Researcher: The target is an ABM domain-containing protein from the Terrabacteria group.

Target sequence: MVTVGFLIQFEAKPGKEADVEQELKKALAVVQKEPATIAWFAARMGHSKYVVFDVFPDEEGRQAHFNANAAALQAAGSELFVEGSLVLERVDILAAKLPE

Starting minibinder: SLKMKILKGIVRKVVKKLVAEDLTEKQTRKLARKEPGKERDRVSKKDLEIAEMILMALHSKYEKEKRAGKKTKKELVDLLGDMGAKLLKPEIN

Here is the predicted structure of the unmutated complex.
Amino acid sequence: MVTVGFLIQFEAKPGKEADVEQELKKALAVVQKEPATIAWFAARMGHSKYVVFDVFPDEEGRQAHFNANAAALQAAGSELFVEGSLVLERVDILAAKLPE
Amino acid sequence: SLKMKILKGIVRKVVKKLVAEDLTEKQTRKLARKEPGKERDRVSKKDLEIAEMILMALHSKYEKEKRAGKKTKKELVDLLGDMGAKLLKPEIN
């Protein structure tokens, strides 16, 4: 059961879209090793905007994901994201349908 | 900005005490929630929650560095303080 998540949005600097997408694919390898990250989605919205949505059983699992990934996100953002475009929201999961 | 100065100040104060007193995760969370004091009215609740999340990540980093045993307390405070300042920038736009 998932109860909490992150909604993360950002915009790639002009010309950095491929680099952003590469970093998201690299992040998947890290996320695959995280037992509390139940589902993780990285998606492109149009040309240069992105969303990451992920879900966890509880706040402890969400914090573990943040601890493992926050520094890498900040480093990537400093190089690749439009300044000020990074949004991070903690969300409560009201309803979910997950694979069995 | 004034918001950023306030949040950085909170984070650095908690980091100093975390290292000086070798606080547990629970103690660090409790201190993070207490430390804003009067400054609570000068920043949003969301900002304070993000600062707490950052402080819990800094506690995790502290435990790893303590286990490695290669840094003085002063170096740990500097490392964690700088990491906290960097983490605040992307989350508080």
């Amino acid at each position: 059961m998932v109860t909490v998540g992150f909604l993360i949005q950002f915009e790639a600097k002009p010309g950095k879209e491929a680099d952003v997408e590469q970093e998201l694919k690299k992040a998947l390898a890290v996320v695959q090793k995280e037992p509390a990250t139940i589902a993780w989605f990285a998606a492109r919205m149009g040309h240069s905007k992105y969303v990451v949505f992920d879900v966890f059983p509880d706040e402890e699992g969400r914090q573990a994901h943040f601890n493992a990934n926050a520094a890498a996100l900040q480093a990537a953002g400093s190089e690749l994201f439009v300044e000020g475009s990074l949004v991070l929201e903690r969300v409560d999961i009201l309803a979910a349908k997950l694979p069995e | 900005s004034l918001k950023m100065k306030i949040l950085k100040g909170i984070v650095r104060k908690v980091v100093k005490k975390l290292v000086a007193e070798d606080l547990t995760e629970k103690q660090t969370r409790k201190l993070a929630r207490k430390e804003p004091g009067k400054e609570r009215d000068r920043v949003s609740k969301k900002d304070l929650e993000i600062a707490e999340m950052i402080l819990m990540a800094l506690h995790s980093k502290y435990e790893k560095e303590k286990r490695a045993g290669k840094k003085t307390k002063k170096e740990l405070v500097d490392l964690l303080g700088d990491m906290g300042a960097k983490l605040l920038k992307p989350e508080i736009n």

All structures and binding outcomes here are computed predictions, not experimental measurements.

What happens in the first trial, with E91->F in the binder's helix 5?

Modeller: Predicted binding is far stronger, and this variant becomes the baseline, the design that substitutions are made on and compared with. E91 has no lasting contact with the target, whereas F91 nestles among target residues F66, A70, L73, L86 and L88. That nonpolar patch offers little to a charged glutamate, so the gain probably comes from covering it with an aromatic ring.

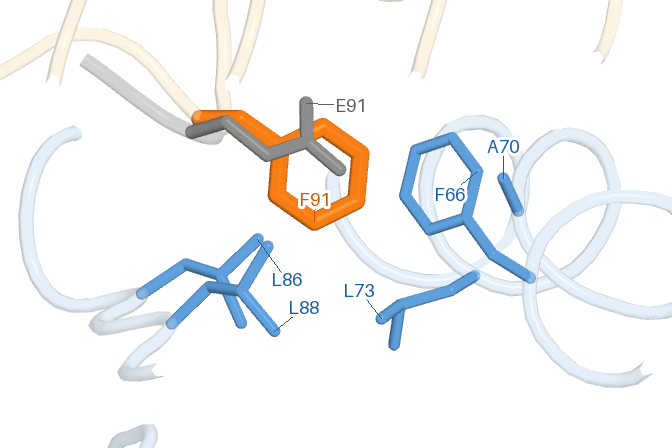
E91->F beside target F66, A70, L73, L86 and L88, with the old side chain gray, the new one orange and target residues blue. Throughout, dashed lines are the polar contacts of just the one model drawn; the discussion ignores those that don't recur across predictions.

Researcher: What about K89->N, in the same helix?

Modeller: It ranks about the same, so the baseline keeps K89. The lysine only grazes target E83, and the asparagine finds no regular partner. That marginal meeting of opposite charges seems to contribute little.

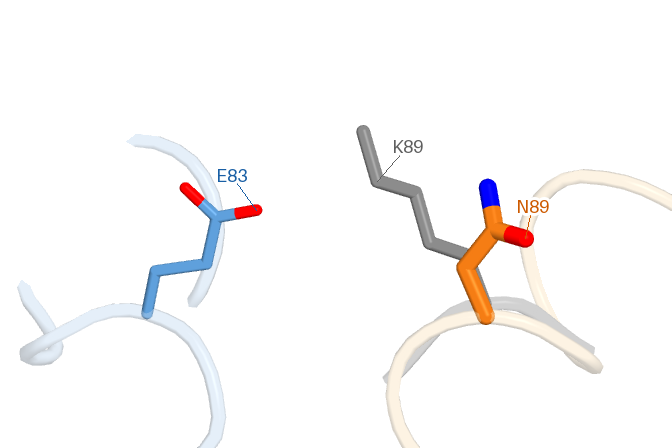
K89->N, shown with target E83.

Researcher: And G81->I, earlier in helix 5?

Modeller: Predicted binding is essentially unchanged, and the glycine stays. Neither residue holds a contact with the target, so the added hydrophobic bulk apparently has nothing there to cover.

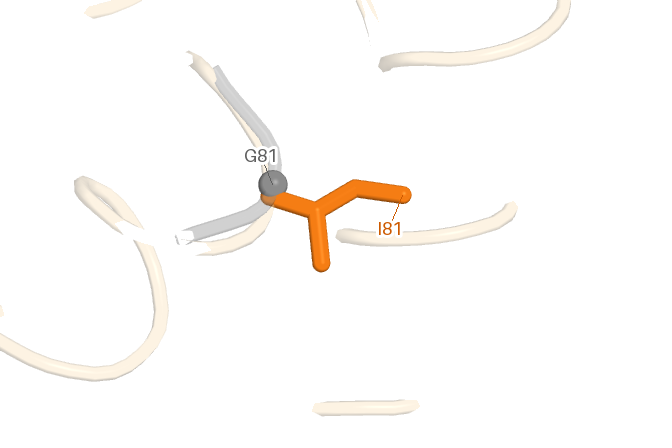
G81->I, with no target residue near enough to draw.

Researcher: How does A57->V, in helix 4, fare?

Modeller: The variant is a poorer predicted binder and is set aside. Both alanine and valine lie against target F66 and N67, but with valine, binder S60 loses its contact with N67. Space may be tight here, with the branched side chain nudging the next turn of the helix off the target.

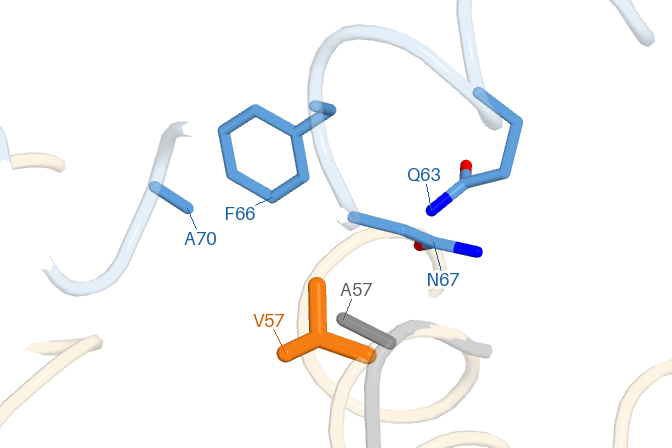
A57->V beside target Q63, F66, N67 and A70.

Researcher: What does L87->K do in helix 5?

Modeller: It ranks far worse, so L87 stays. The leucine rests on target A70 and Q74. The lysine variant cannot be placed reliably on the target, which leaves its contacts unknown. A plausible cause is the cost of putting a charge where a nonpolar side chain fits against the target's helix.

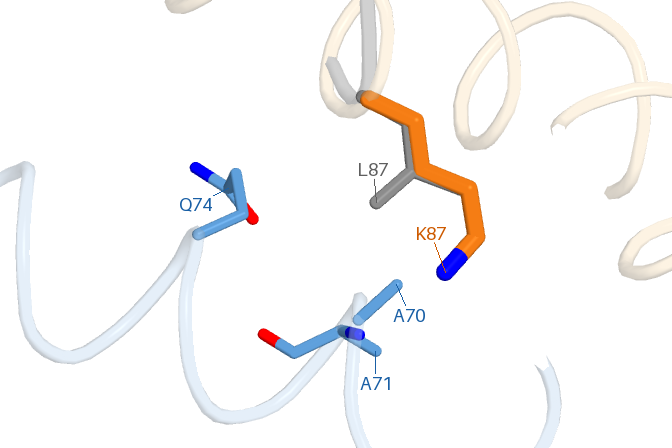
L87->K, with the variant overlaid on the baseline's pose beside target A70, A71 and Q74.

Researcher: And L87->I at that position?

Modeller: Predicted binding is weaker, and the baseline again keeps leucine. Isoleucine touches target A71 instead of A70 and Q74. It has the same size and nonpolar character as leucine but branches nearer the backbone, which suggests that shape matters here as well as hydrophobicity.

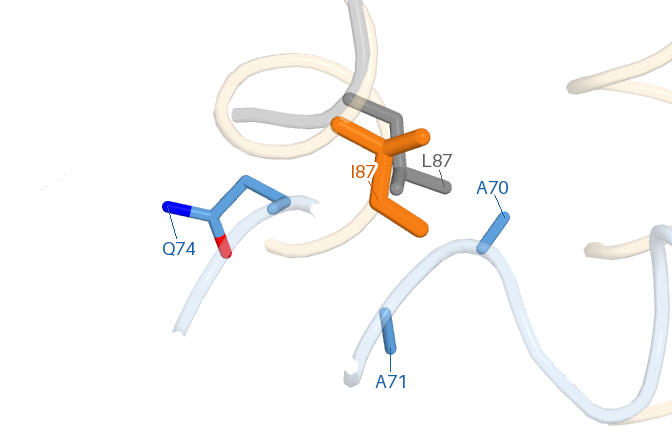
L87->I beside target A70, A71 and Q74.

Researcher: What comes of E49->W, in helix 4?

Modeller: It ranks about level with the baseline and is not kept. The glutamate's salt bridge to target R90 gives way to tryptophan lying across target L88, E89 and R90. Elsewhere, binder M53 gains packing against target Q63, while binder S60 loses it against target N67. These gains and losses may simply cancel.

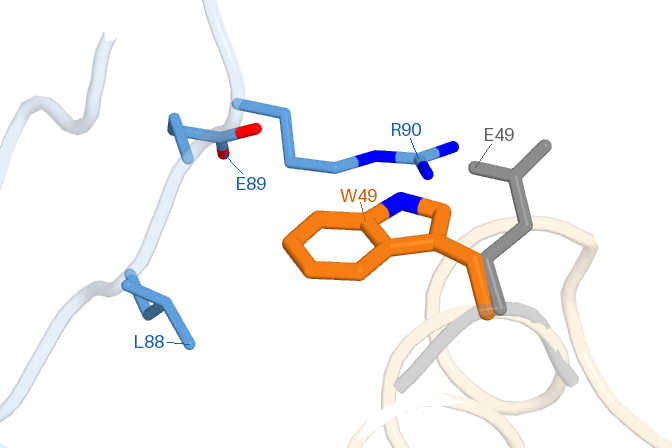
E49->W beside target L88, E89 and R90.

Researcher: How about M53->Q, a turn further along?

Modeller: That gives a poorer predicted binder, so M53 remains. Methionine fits against target F6, F66 and R90 and has a backbone hydrogen bond to target Q63. Glutamine keeps that bond and touches both rings, but trades packing on R90 for a hydrogen bond to it. A polar amide probably suits these aromatic surroundings less well, and the new bond does not seem to repay the cost of shedding its water.

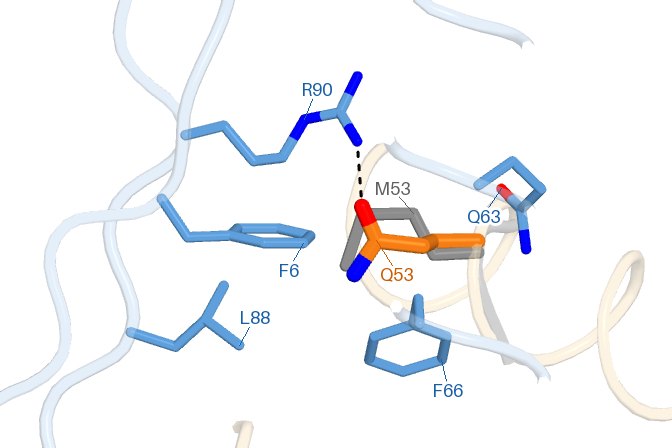
M53->Q among target F6, Q63, F66, L88 and R90.

Researcher: Back at binder position 49, what does E49->Q do?

Modeller: Predicted binding hardly moves, and E49 stays. Glutamine replaces the salt bridge with a hydrogen bond and packing against the same target residue, R90. Taken with the tryptophan trial, this suggests that the negative charge is dispensable.

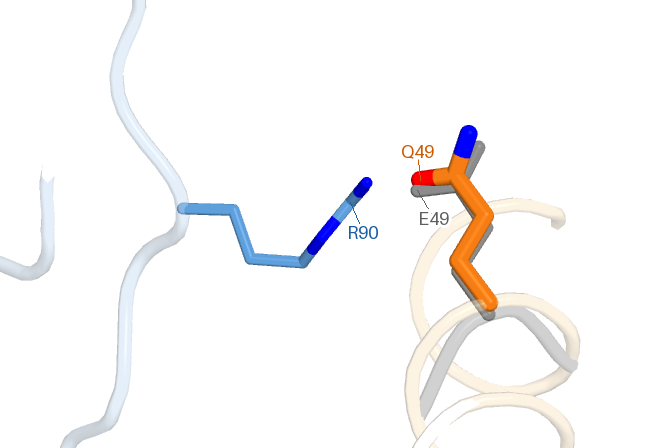
E49->Q, shown with target R90.

Researcher: What happens with P90->F, in helix 5?

Modeller: This variant is a better predicted binder and becomes the baseline, carrying both F90 and F91. Proline touches target Q74 and L86. Phenylalanine keeps those contacts and also reaches target L73, G77 and F81, while binder A57 gains a backbone hydrogen bond to target N67. The ring probably extends the nonpolar cover begun by F91, with G77 leaving room because glycine has no side chain. Removing proline's backbone constraint could also contribute.

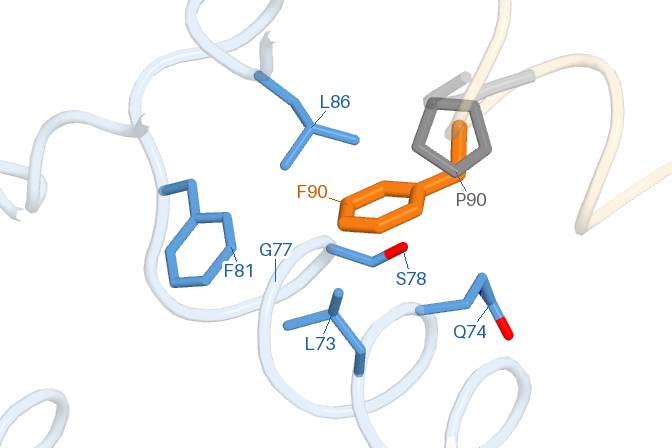
P90->F among target L73, Q74, G77, S78, F81 and L86.

Researcher: And next to it, F91->Y?

Modeller: The two designs rank about equally, so F91 is retained. Tyrosine meets the same target residues, F66, A70, L73, L86 and L88, and adds a hydrogen bond to the backbone of A70. The ring seems to do the work, with the bond perhaps just offsetting the cost of burying a hydroxyl.

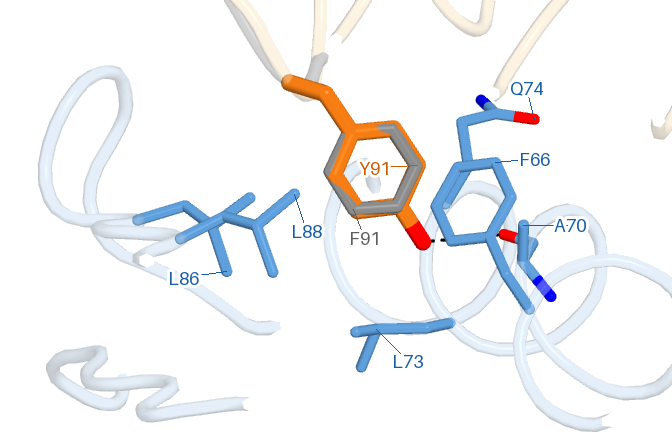
F91->Y among target F66, A70, L73, Q74, L86 and L88.

Researcher: How does I50->L, in helix 4, compare?

Modeller: Predicted binding is similar, and the baseline keeps I50. Isoleucine sits against target L88, which leucine only brushes, and binder K46 loses its hydrogen bond to the L88 backbone. Neither contact appears decisive.

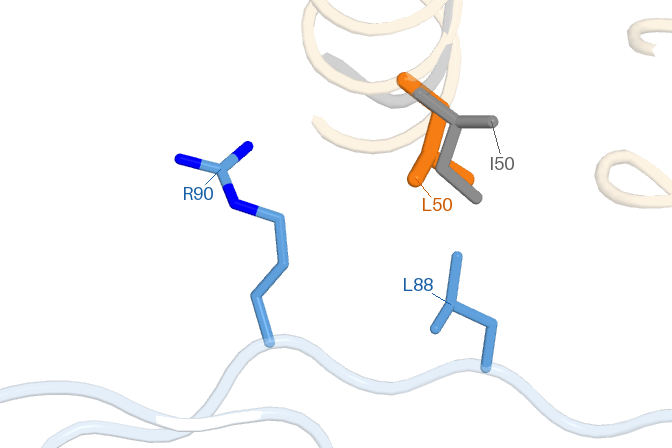
I50->L beside target L88 and R90.

Researcher: What about M4->Q, in helix 1?

Modeller: The ranking is much the same, and the substitution is not adopted. Neither methionine nor glutamine engages the target here. The same exchange weakens predicted binding at binder position 53, presumably because that methionine lies in the interface.

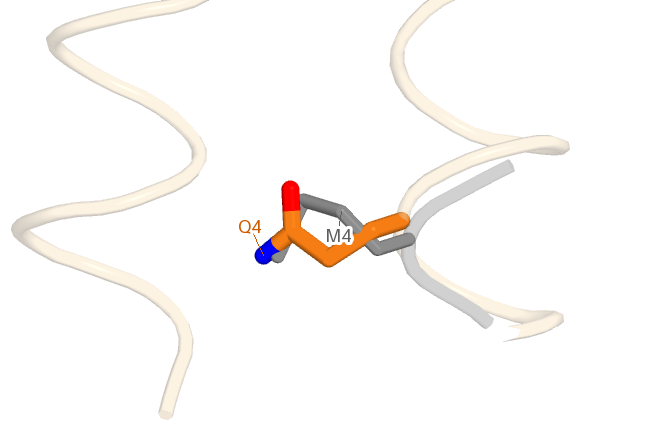
M4->Q, with no target residue close enough to show.

Researcher: And K71->L, in a binder loop?

Modeller: It is a comparable predicted binder, so K71 stays. Neither side chain has a steady partner on the target, which may be why removing the charge matters so little.

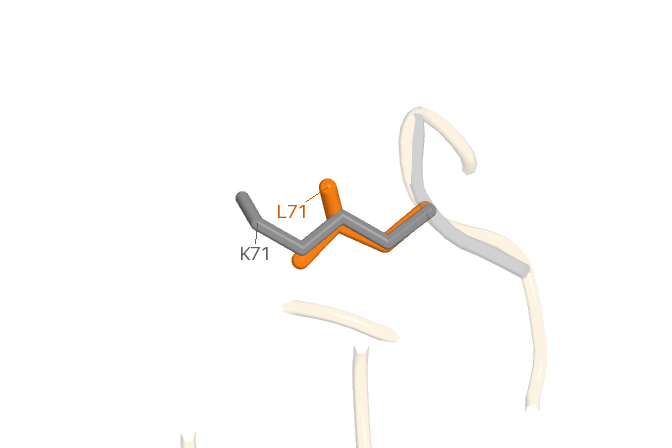
K71->L, with no target residue within drawing range.

Researcher: What does G9->K do in helix 1?

Modeller: Predicted binding holds about level, and the baseline is unchanged. The glycine makes no sustained target contact, and the longer, charged lysine gains none.

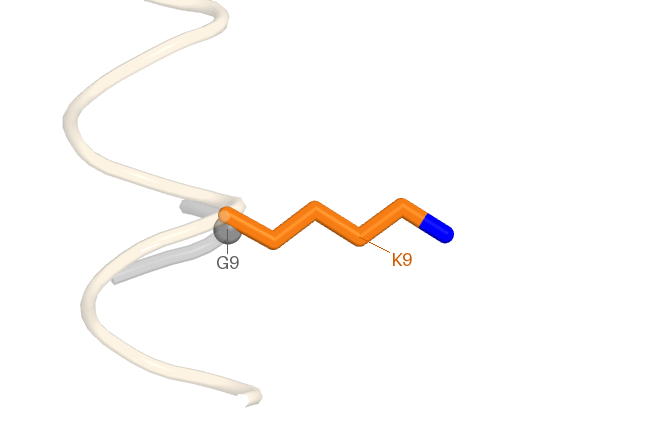
G9->K, with no target residue near enough to appear.

Researcher: How does S60->F fare in helix 4?

Modeller: It ranks about the same, and serine is kept. Both residues lie against target N67, and the ring picks up no other partner. Unlike binder positions 90 and 91, this site apparently offers phenylalanine no nonpolar patch to cover.

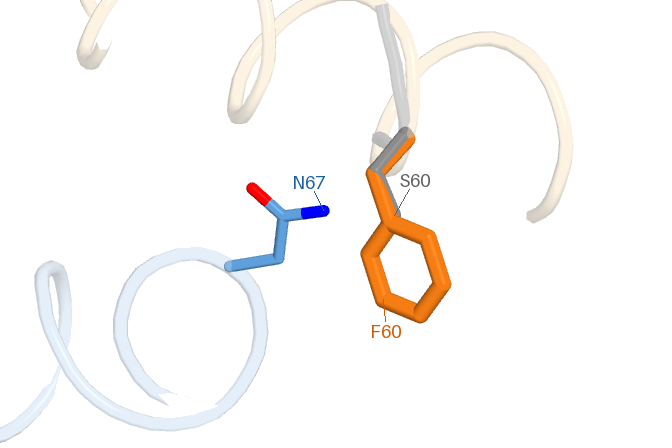
S60->F, shown with target N67.

Researcher: And Q27->E, in helix 2?

Modeller: There is no appreciable change in predicted binding, so Q27 remains. Neither the amide nor the acid keeps in contact with the target, so the new charge probably has little to act on.

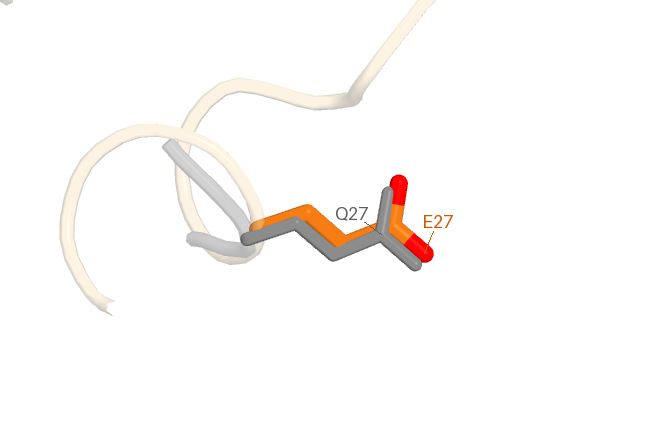
Q27->E, with no target residue close enough to draw.

Researcher: Which design ranks best overall?

Modeller: The one carrying E91->F + P90->F. It is a far better predicted binder than the start, and its interface is modelled with confidence.

Final sequence: SLKMKILKGIVRKVVKKLVAEDLTEKQTRKLARKEPGKERDRVSKKDLEIAEMILMALHSKYEKEKRAGKKTKKELVDLLGDMGAKLLKFFIN

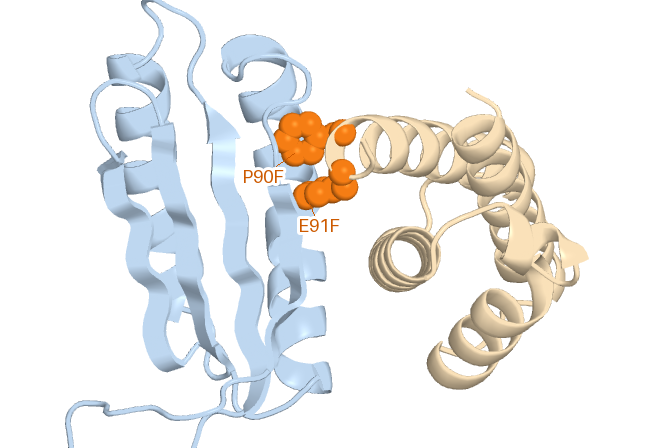
The whole final complex, with the target pale blue, the binder pale orange and the side chains that differ from the start as orange spheres.

Researcher: So what does this target want from a binder?

Modeller: The predictions favor aromatic rings at binder positions 90 and 91, in helix 5, covering the nonpolar surface formed by target F66, A70, L73, F81, L86 and L88. Phenylalanine serves at both, and tyrosine does about as well at 91. Binder position 87 favors leucine, lying against target A70 and Q74.

In helix 4, they favor a nonpolar methionine at 53, against target F6 and F66, and a small alanine at 57. Binder positions 49, 50 and 60 touch the target but tolerate the substitutions tried. Binder K46, I54, M56 and N93 also make contacts, including a salt bridge from K46 to target E89, but no trial varies them.

The substitutions to avoid are lysine or isoleucine at 87, glutamine at 53 and valine at 57. Those away from the interface leave predicted binding about where it is, and an extra hydrogen bond or a larger side chain is no guarantee of a gain. The predicted gains come where a ring reaches nonpolar target surface that the old side chain leaves uncovered.